# Designing a nanobody against an HTH cro/C1-type protein

The target is an HTH cro/C1-type domain-containing protein from Coriobacteriales.

Target sequence: MTHPASPIFRAMKDSAYTTFLAGLGRRLGAVRRSRGLSQERVAQMLDMDRVSIGYIEQGRRSPRLATLYRLATLYDVRVTDFFDFEETADEVLGRLVDDGPEA

Starting nanobody, numbered sequentially along the chain: QVQLVESGGGLVQAGGSLRLSCAASGLTFSTYTMGWFRQAPGKEREFVAAIARDGLTSYADSVKGRFTISRDNSKNTQYLQMNSLKPEDTAVYYCAASEGPGLRTSEYYKYWGQGTQVTVSS

Computed backbone of the complex, before any changes:
């Protein structure tokens, strides 16, 4: 919700939130891959649309809290493990290290 | 034929440090999640730390900030560096390996070592 009397809040939020979502999405993808699960398999196990998993991992869609809870249970991690990343765009992008051959 | 062998346990004073090692044979190390669990007398076995094949780590709240899990793929060995040890850390420590999507839950771990005793005196 936006309010005309709060232009500072509106001006500062969109790119910061987009950066945060990018970090969260990449972290979720990393955790999924570390469990050996495809997006298709996760969608099947949670009875979710596979496109939704993809968009969430790309940072193009905000996951609901319930979705994060179910993913944490499925991946056998804590929900807080999904937020172990930096919020700044440079730091978030830098933490997704491309450091050689994939396993 | 998968074997996990722990070492590095022993007696240490509170505030001290130990490094546990777990050598694995009969598996391709890069395809497994490796974990540490512990069991104190009269208590259930509990999760301590894990490291996934791609380096993702997770820790029990009681050890986070004090313990560090790592591994050396070339030696097929994982390590648990335990700093700032407390008497409450006294337990038998077990190395474990999982083929599946497990990290923190013991039921996902198929292979287990024999355990190594860690005793922290006050």
């Amino acid at each position: 919700m936006t309010h005309p009397a709060s232009p500072i809040f509106r001006a500062m939020k969109d790119s910061a939130y987009t950066t945060f979502l990018a970090g969260l999405g990449r972290r979720l993808g990393a955790v999924r891959r570390s469990r050996g699960l495809s997006q298709e398999r996760v969608a099947q196990m949670l009875d979710m649309d596979r496109v939704s998993i993809g968009y969430i991992e790309q940072g193009r869609r905000s996951p609901r809290l319930a979705t994060l809870y179910r993913l944490a249970t499925l991946y056998d991690v804590r929900v807080t493990d999904f937020f172990d990343f930096e919020e700044t765009a440079d730091e978030v992008l830098g933490r997704l290290v491309d450091d050689g051959p994939e396993a | 034929q998968v074997q996990l062998v722990e070492s590095g346990g022993g007696l240490v004073q509170a505030g001290g440090s130990l490094r546990l090692s777990c050598a694995a044979s009969g598996l391709t190390f890069s395809t497994y999640t490796m974990g540490w669990f512990r069991q104190a007398p009269g208590k259930e076995r509990e999760f301590v730390a894990a490291i996934a094949r791609d380096g993702l780590t997770s820790y029990a709240d009681s050890v986070k900030g004090r313990f560090t899990i790592s591994r050396d793929n070339s030696k097929n060995t994982q390590y648990l560096q335990m700093n700032s040890l407390k008497p409450e850390d006294t337990a038998v420590y077990y190395c474990a390996a999982s083929e599946g999507p497990g990290l923190r839950t013991s039921e996902y771990y198929k292979y287990w070592g024999q355990g190594t005793q860690v005793t922290v005196s006050s």

All structures and outcomes here are computed predictions of the interface, not measurements.

## Across the binder's loops

Problem: What does A52N + P101W, in CDR2 and CDR3, do to the starting design, our first template?

Solution: Predicted affinity decreases. Neither design has a reliable pose on the target, so contacts cannot say why.

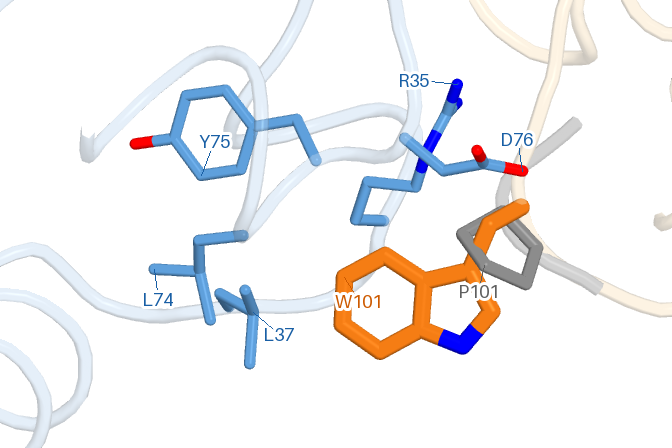
P101W near target Arg35, Leu74 and Asp76, with the old binder overlaid on the new pose (old side chain gray, new orange, target residues blue). Throughout, dashed lines are the polar contacts of just the one model drawn; some don't hold up in repeat predictions, and the text doesn't count them.

Problem: How does R53Y + G102W, putting aromatic rings into CDR2 and CDR3, fare?

Solution: It scores below the template. The rings offer more surface to bury, but the binder's placement stays uncertain.

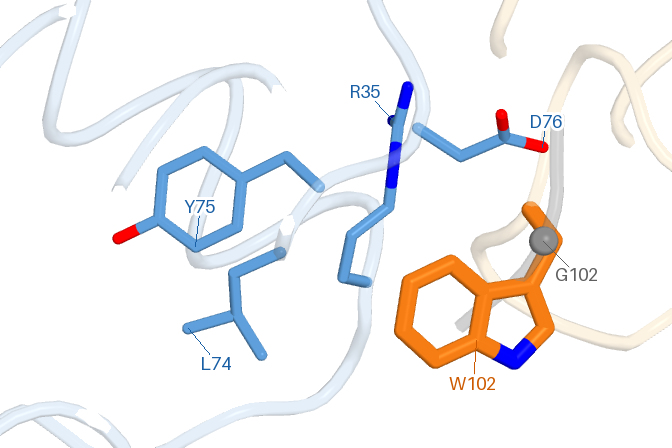
G102W with target Arg35, Leu74, Tyr75 and Asp76.

Problem: What about T33S + P101L, trimming a CDR1 side chain and replacing a rigid CDR3 proline?

Solution: Predicted affinity is essentially unchanged. No dependable pose emerges, and the template stays.

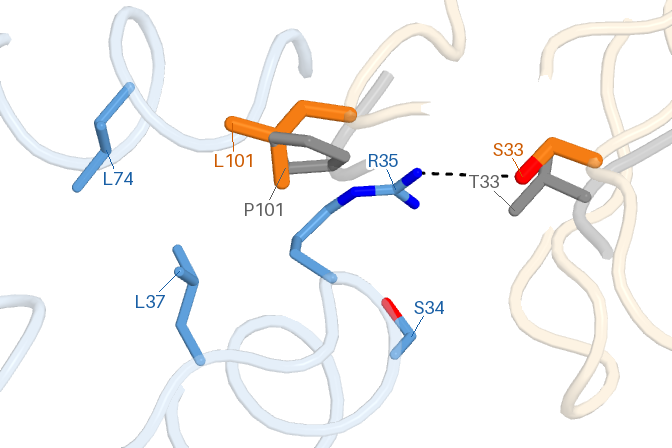
T33S + P101L with target Ser34, Arg35 and Leu37.

Problem: Within CDR2, what follows from L56V + S58K?

Solution: The result is a predicted loss. The variant shortens a hydrophobic side chain and adds a positive charge, but without a settled pose neither can be blamed.

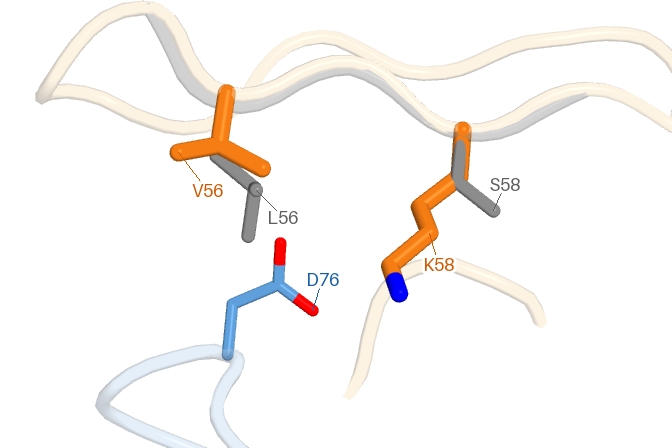
L56V + S58K near target Asp76, with the old binder overlaid.

Problem: What happens when G102E + L103K + T105N makes CDR3 more polar?

Solution: Predicted affinity falls. Charged groups need partners to offset the water they shed, and no trustworthy pose shows whether these find any.

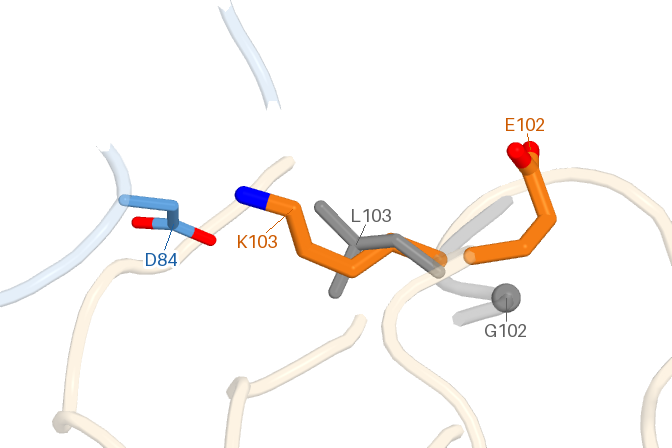
G102E and L103K near target Asp84, with the old binder overlaid.

Problem: Does removing a hydroxyl near the start of CDR3, with S98A, matter?

Solution: The variant scores about level with the template and is not kept. Ala98 makes no lasting contact with the target.

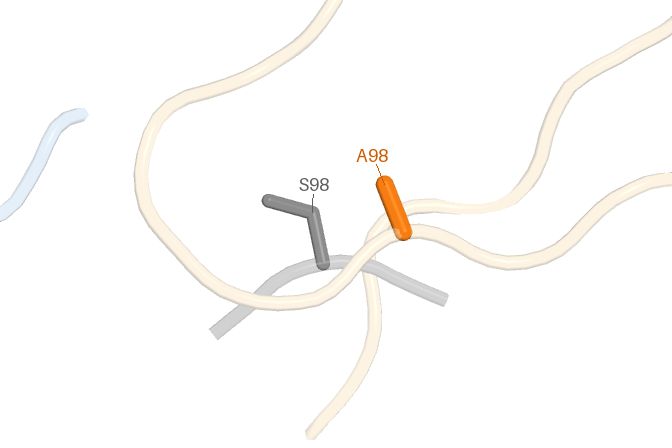
S98A, with no target residue close enough to draw.

Problem: How does CDR3 respond to G100D + Y108P?

Solution: With a predicted loss. Removing glycine and adding proline both restrict the backbone, though the uncertain pose leaves the cause open.

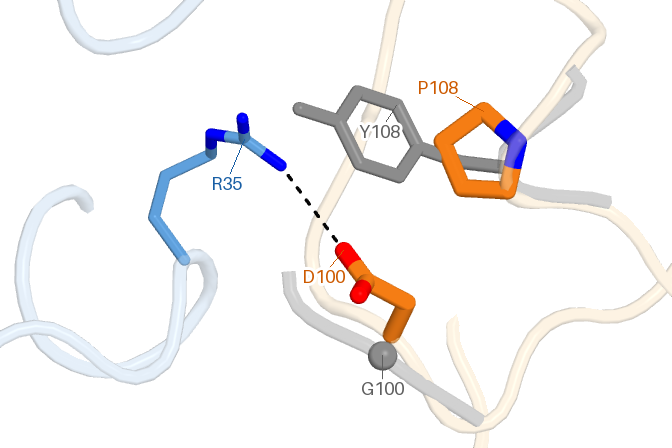
G100D + Y108P near target Arg35, with the old binder overlaid.

Problem: What does R53N + L103V + R104A, removing positive charges from CDR2 and CDR3, do?

Solution: It scores below the template. Again there are no reliable contacts to compare, and the starting design remains in place.

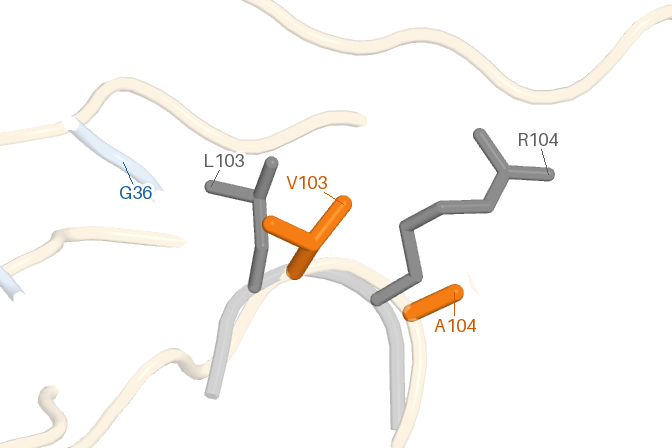
L103V and R104A near target Gly36, with the old binder overlaid.

## Position 33 in CDR1, alongside the other loops

Problem: What comes of T33D + L103F, an acid in CDR1 and a ring in CDR3?

Solution: Predicted affinity increases greatly, and this variant becomes the template. A well-defined pose appears, in which the binder's Asp33 forms a salt bridge with target Arg35, at the end of a helix. The binder's Phe103 rests against Arg35 and the target's loop residue Asp76, and its backbone hydrogen-bonds to Asp76. Charge pairing and packing may together fix the orientation, but the credit cannot be divided.

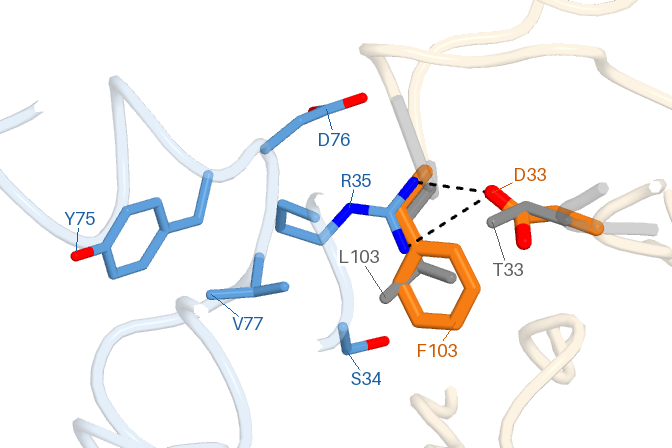
T33D + L103F with target Ser34, Arg35, Asp76 and Val77.

Problem: What if D33T + P101F + F103L restores both original residues and puts a ring at 101?

Solution: A large predicted loss follows. The pose becomes uncertain, taking with it the Asp33 salt bridge, the Phe103 packing and the hydrogen bond from the binder's Pro101 backbone to target Arg35. This is simply the starting design with Phe101, which apparently cannot anchor it alone.

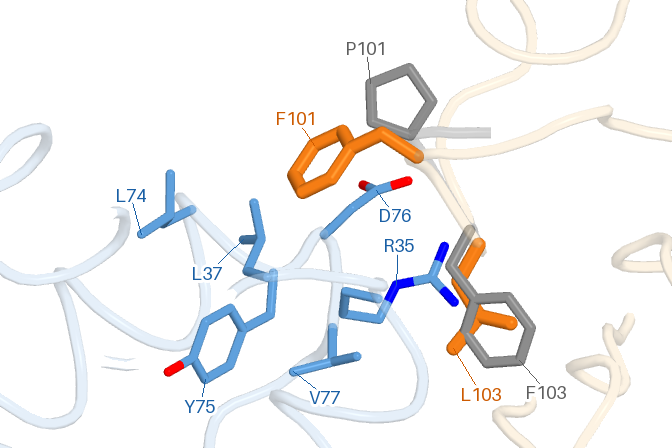
P101F and F103L with target Arg35, Leu37 and Asp76.

Problem: How does D33T + S58F + P101L, touching all three loops, compare?

Solution: It scores above the template and replaces it. The binder's Ser58 hydrogen-bonded to target Asp81; Phe58 instead lies against Val31, Val77 and Asp81. Covering these valines, one from a helix and one from a loop, plausibly outweighs the lost salt bridge, for Thr33 has no steady contact. Leu101 keeps proline's backbone hydrogen bond to target Arg35.

Elsewhere, the binder's Leu56 now meets target Ala30, Phe103 reaches Ser34, and the Gly100 backbone bonds to Arg35, while Arg104 stops packing against Asp76. The gain belongs to the three mutations as a group.

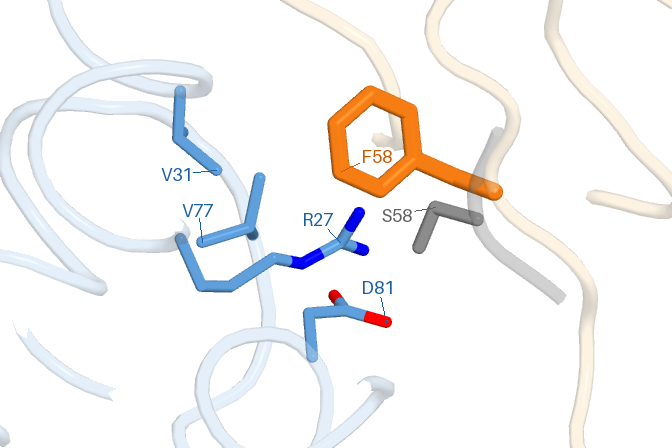
S58F with target Arg27, Val31, Val77 and Asp81.

## CDR2 and CDR3 side by side

Problem: What is the effect of R53N + L56M + R104N?

Solution: Predicted affinity drops sharply, and the binder no longer has a clear placement. In the template, its Arg53 only grazes the target, while Leu56 covers target Ala30 and Val31. Arg104 does more: it bonds to Asp76 through its backbone, lies along Val77 and Arg78, and forms a salt bridge with Asp81, despite Arg78's like charge. Short, neutral asparagine cannot make that bridge, so R104N is a likely contributor.

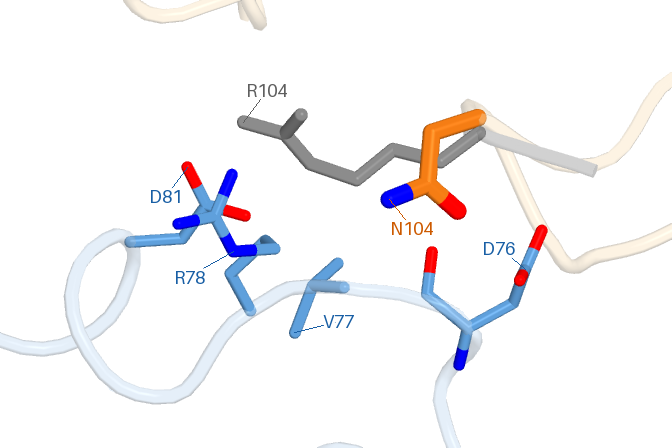
R104N on the template's pose, with target Asp76, Val77, Arg78 and Asp81.

Problem: What does F58Y + T105V + Y108F, largely a rearrangement of hydroxyl groups, do?

Solution: The variant scores far below the template and lacks a reliable pose. The binder's Thr105 hydrogen-bonded to target Asp76 through both backbone and side chain, and valine has no hydroxyl to offer. Tyr58 brings a polar group toward the target's valines, and Phe108 alters a ring that leaned on Asp76. Any of these could contribute.

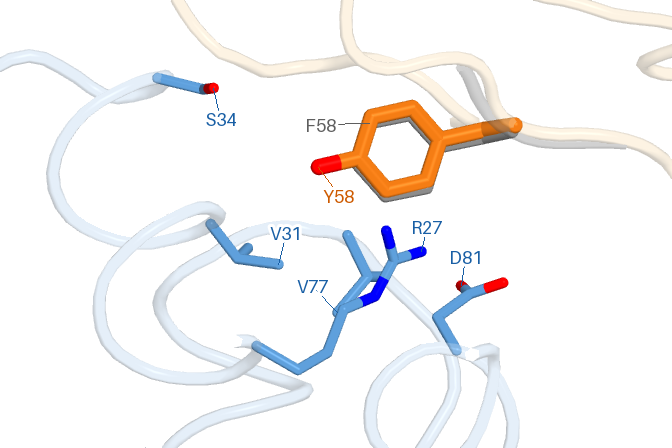
F58Y on the template's pose, with target Val31, Val77 and Asp81.

Problem: How does CDR3 take L101W + G102D + T105E?

Solution: The predicted loss is large, with no settled pose. The binder's Gly102 skimmed target Arg35, Tyr75 and Asp76, and Thr105 bonded to Asp76. Acids at both positions would probably repel that aspartate, while bulky Trp101 may disturb the backbone bond that Leu101 made to Arg35.

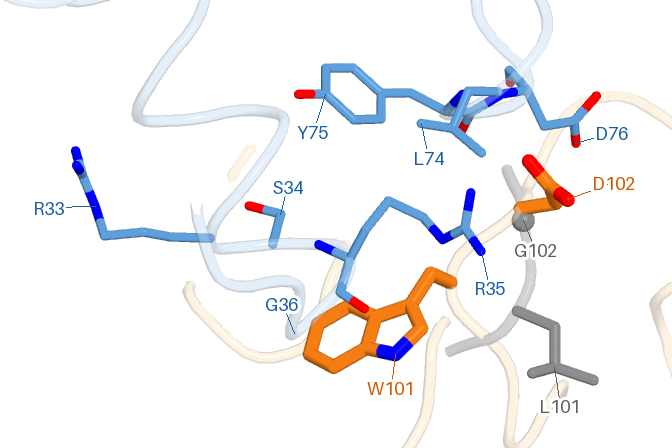
L101W and G102D on the template's pose, with target Arg35, Tyr75 and Asp76.

Problem: And F58S + L101E + R104S, which returns serine to position 58?

Solution: Predicted affinity decreases steeply, and the pose is lost. The serines can supply neither Phe58's cover over target Val31 and Val77 nor Arg104's salt bridge to Asp81. Glu101 might in principle pair with target Arg35, but it does not rescue the variant.

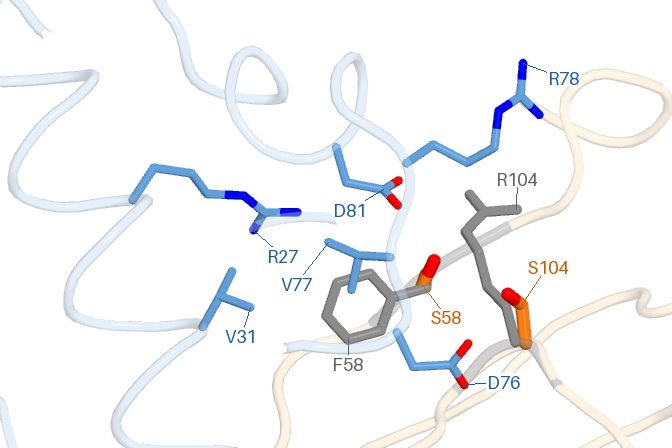
F58S and R104S on the template's pose, with target Val31, Val77 and Asp81.

## Along CDR3 and at position 58

Problem: What does F103L do on its own?

Solution: It brings a predicted gain and is carried forward. The binder's Phe103 touched target Ser34, Arg35 and Val77; Leu103 touches Arg35, Asp76 and Val77, keeping the backbone bond to Asp76. Nearby, the binder's Thr33 now hydrogen-bonds to Arg35, Arg53 bonds to Arg35's backbone, and Ala52 meets Ser34. Hydrogen bonds from Asp54 to Ser34 and from Gly100 to Arg35 disappear.

The smaller side chain may let the loops settle more snugly. Leucine was also present in designs without a clear pose, so its benefit seems to depend on the surrounding residues.

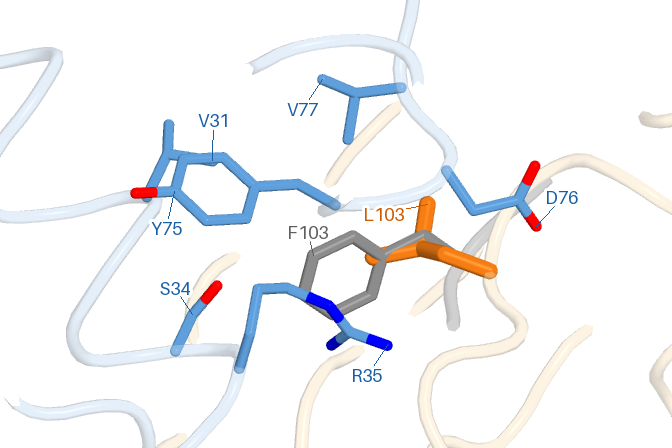
F103L with target Ser34, Arg35, Asp76 and Val77.

Problem: What follows from L101R + G102F + T105I?

Solution: Predicted affinity falls a long way, and the placement becomes unreliable. In the template, the binder's Leu101 nestles against target Arg35 and Leu37, and the backbones of Leu101 and Gly102 bond to Arg35. Arg101 would put like charges together, Phe102 may crowd the loop, and Ile105 lacks a hydroxyl for target Asp76. Their separate effects are unknown.

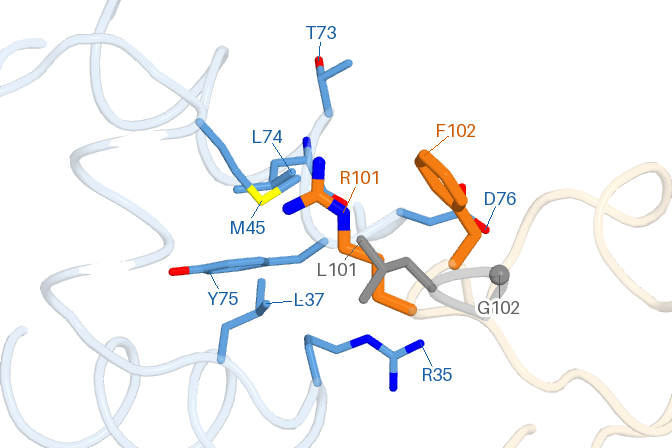
L101R and G102F on the template's pose, with target Arg35, Leu37 and Asp76.

Problem: Position 58 lies beside target Asp81 and the valines, so how does F58R fare?

Solution: It scores far below the template, and this mutation alone erases the reliable pose. Arginine could pair with Asp81, but the binder's Arg104 already does. The site appears to favor a nonpolar ring over Val31 and Val77 rather than another charge.

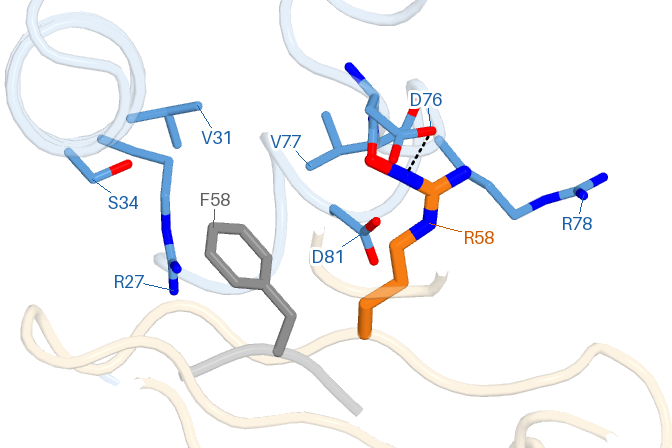
F58R with target Arg27, Val31, Val77 and Asp81.

Problem: What does Y108L, late in CDR3, change?

Solution: Predicted affinity holds about steady, and the template is retained. The binder's Leu108 rests on target Asp76 as Tyr108 did, suggesting that this contact needs neither the ring nor its hydroxyl.

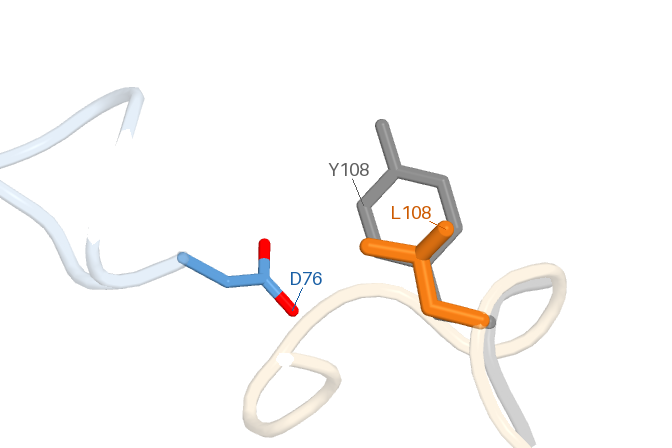
Y108L with target Asp76.

## What this target wants from a binder

The best design overall is the starting nanobody with S58F + P101L, since positions 33 and 103 return to their original residues. It scores far above the start, and its modelled interface is well defined.

Final sequence: QVQLVESGGGLVQAGGSLRLSCAASGLTFSTYTMGWFRQAPGKEREFVAAIARDGLTFYADSVKGRFTISRDNSKNTQYLQMNSLKPEDTAVYYCAASEGLGLRTSEYYKYWGQGTQVTVSS

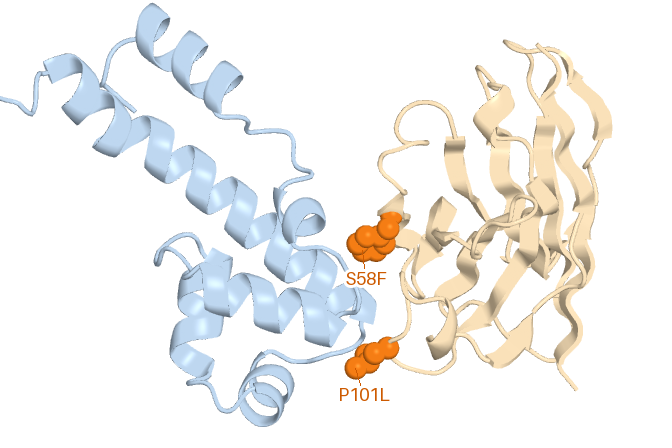
The final complex, target pale blue and binder pale orange, with side chains that differ from the start as orange spheres.

The predictions favor a hydrophobic CDR2 face, with Phe58 over target Val31 and Val77, and Leu56 against Ala30, Val31 and Ser34. Position 58 has the most direct support, because replacing it with arginine alone causes a large predicted loss.

In CDR3, they favor leucine at 101 against target Arg35 and Leu37, glycine at 102, and leucine over phenylalanine at 103. The backbone of this loop carries much of the hydrogen bonding to target Arg35 and Asp76. The binder's Arg104 provides a long positive side chain for Asp81, Thr105 a hydroxyl for Asp76, and Thr33 in CDR1 a hydroxyl for Arg35. Position 108 accepts leucine as well as tyrosine.

The predictions argue against a positive charge at 58 and, less firmly because these mutations came in groups, against bulky rings or charges at 101 and 102, shortening Arg104, or removing the hydroxyl of Thr105.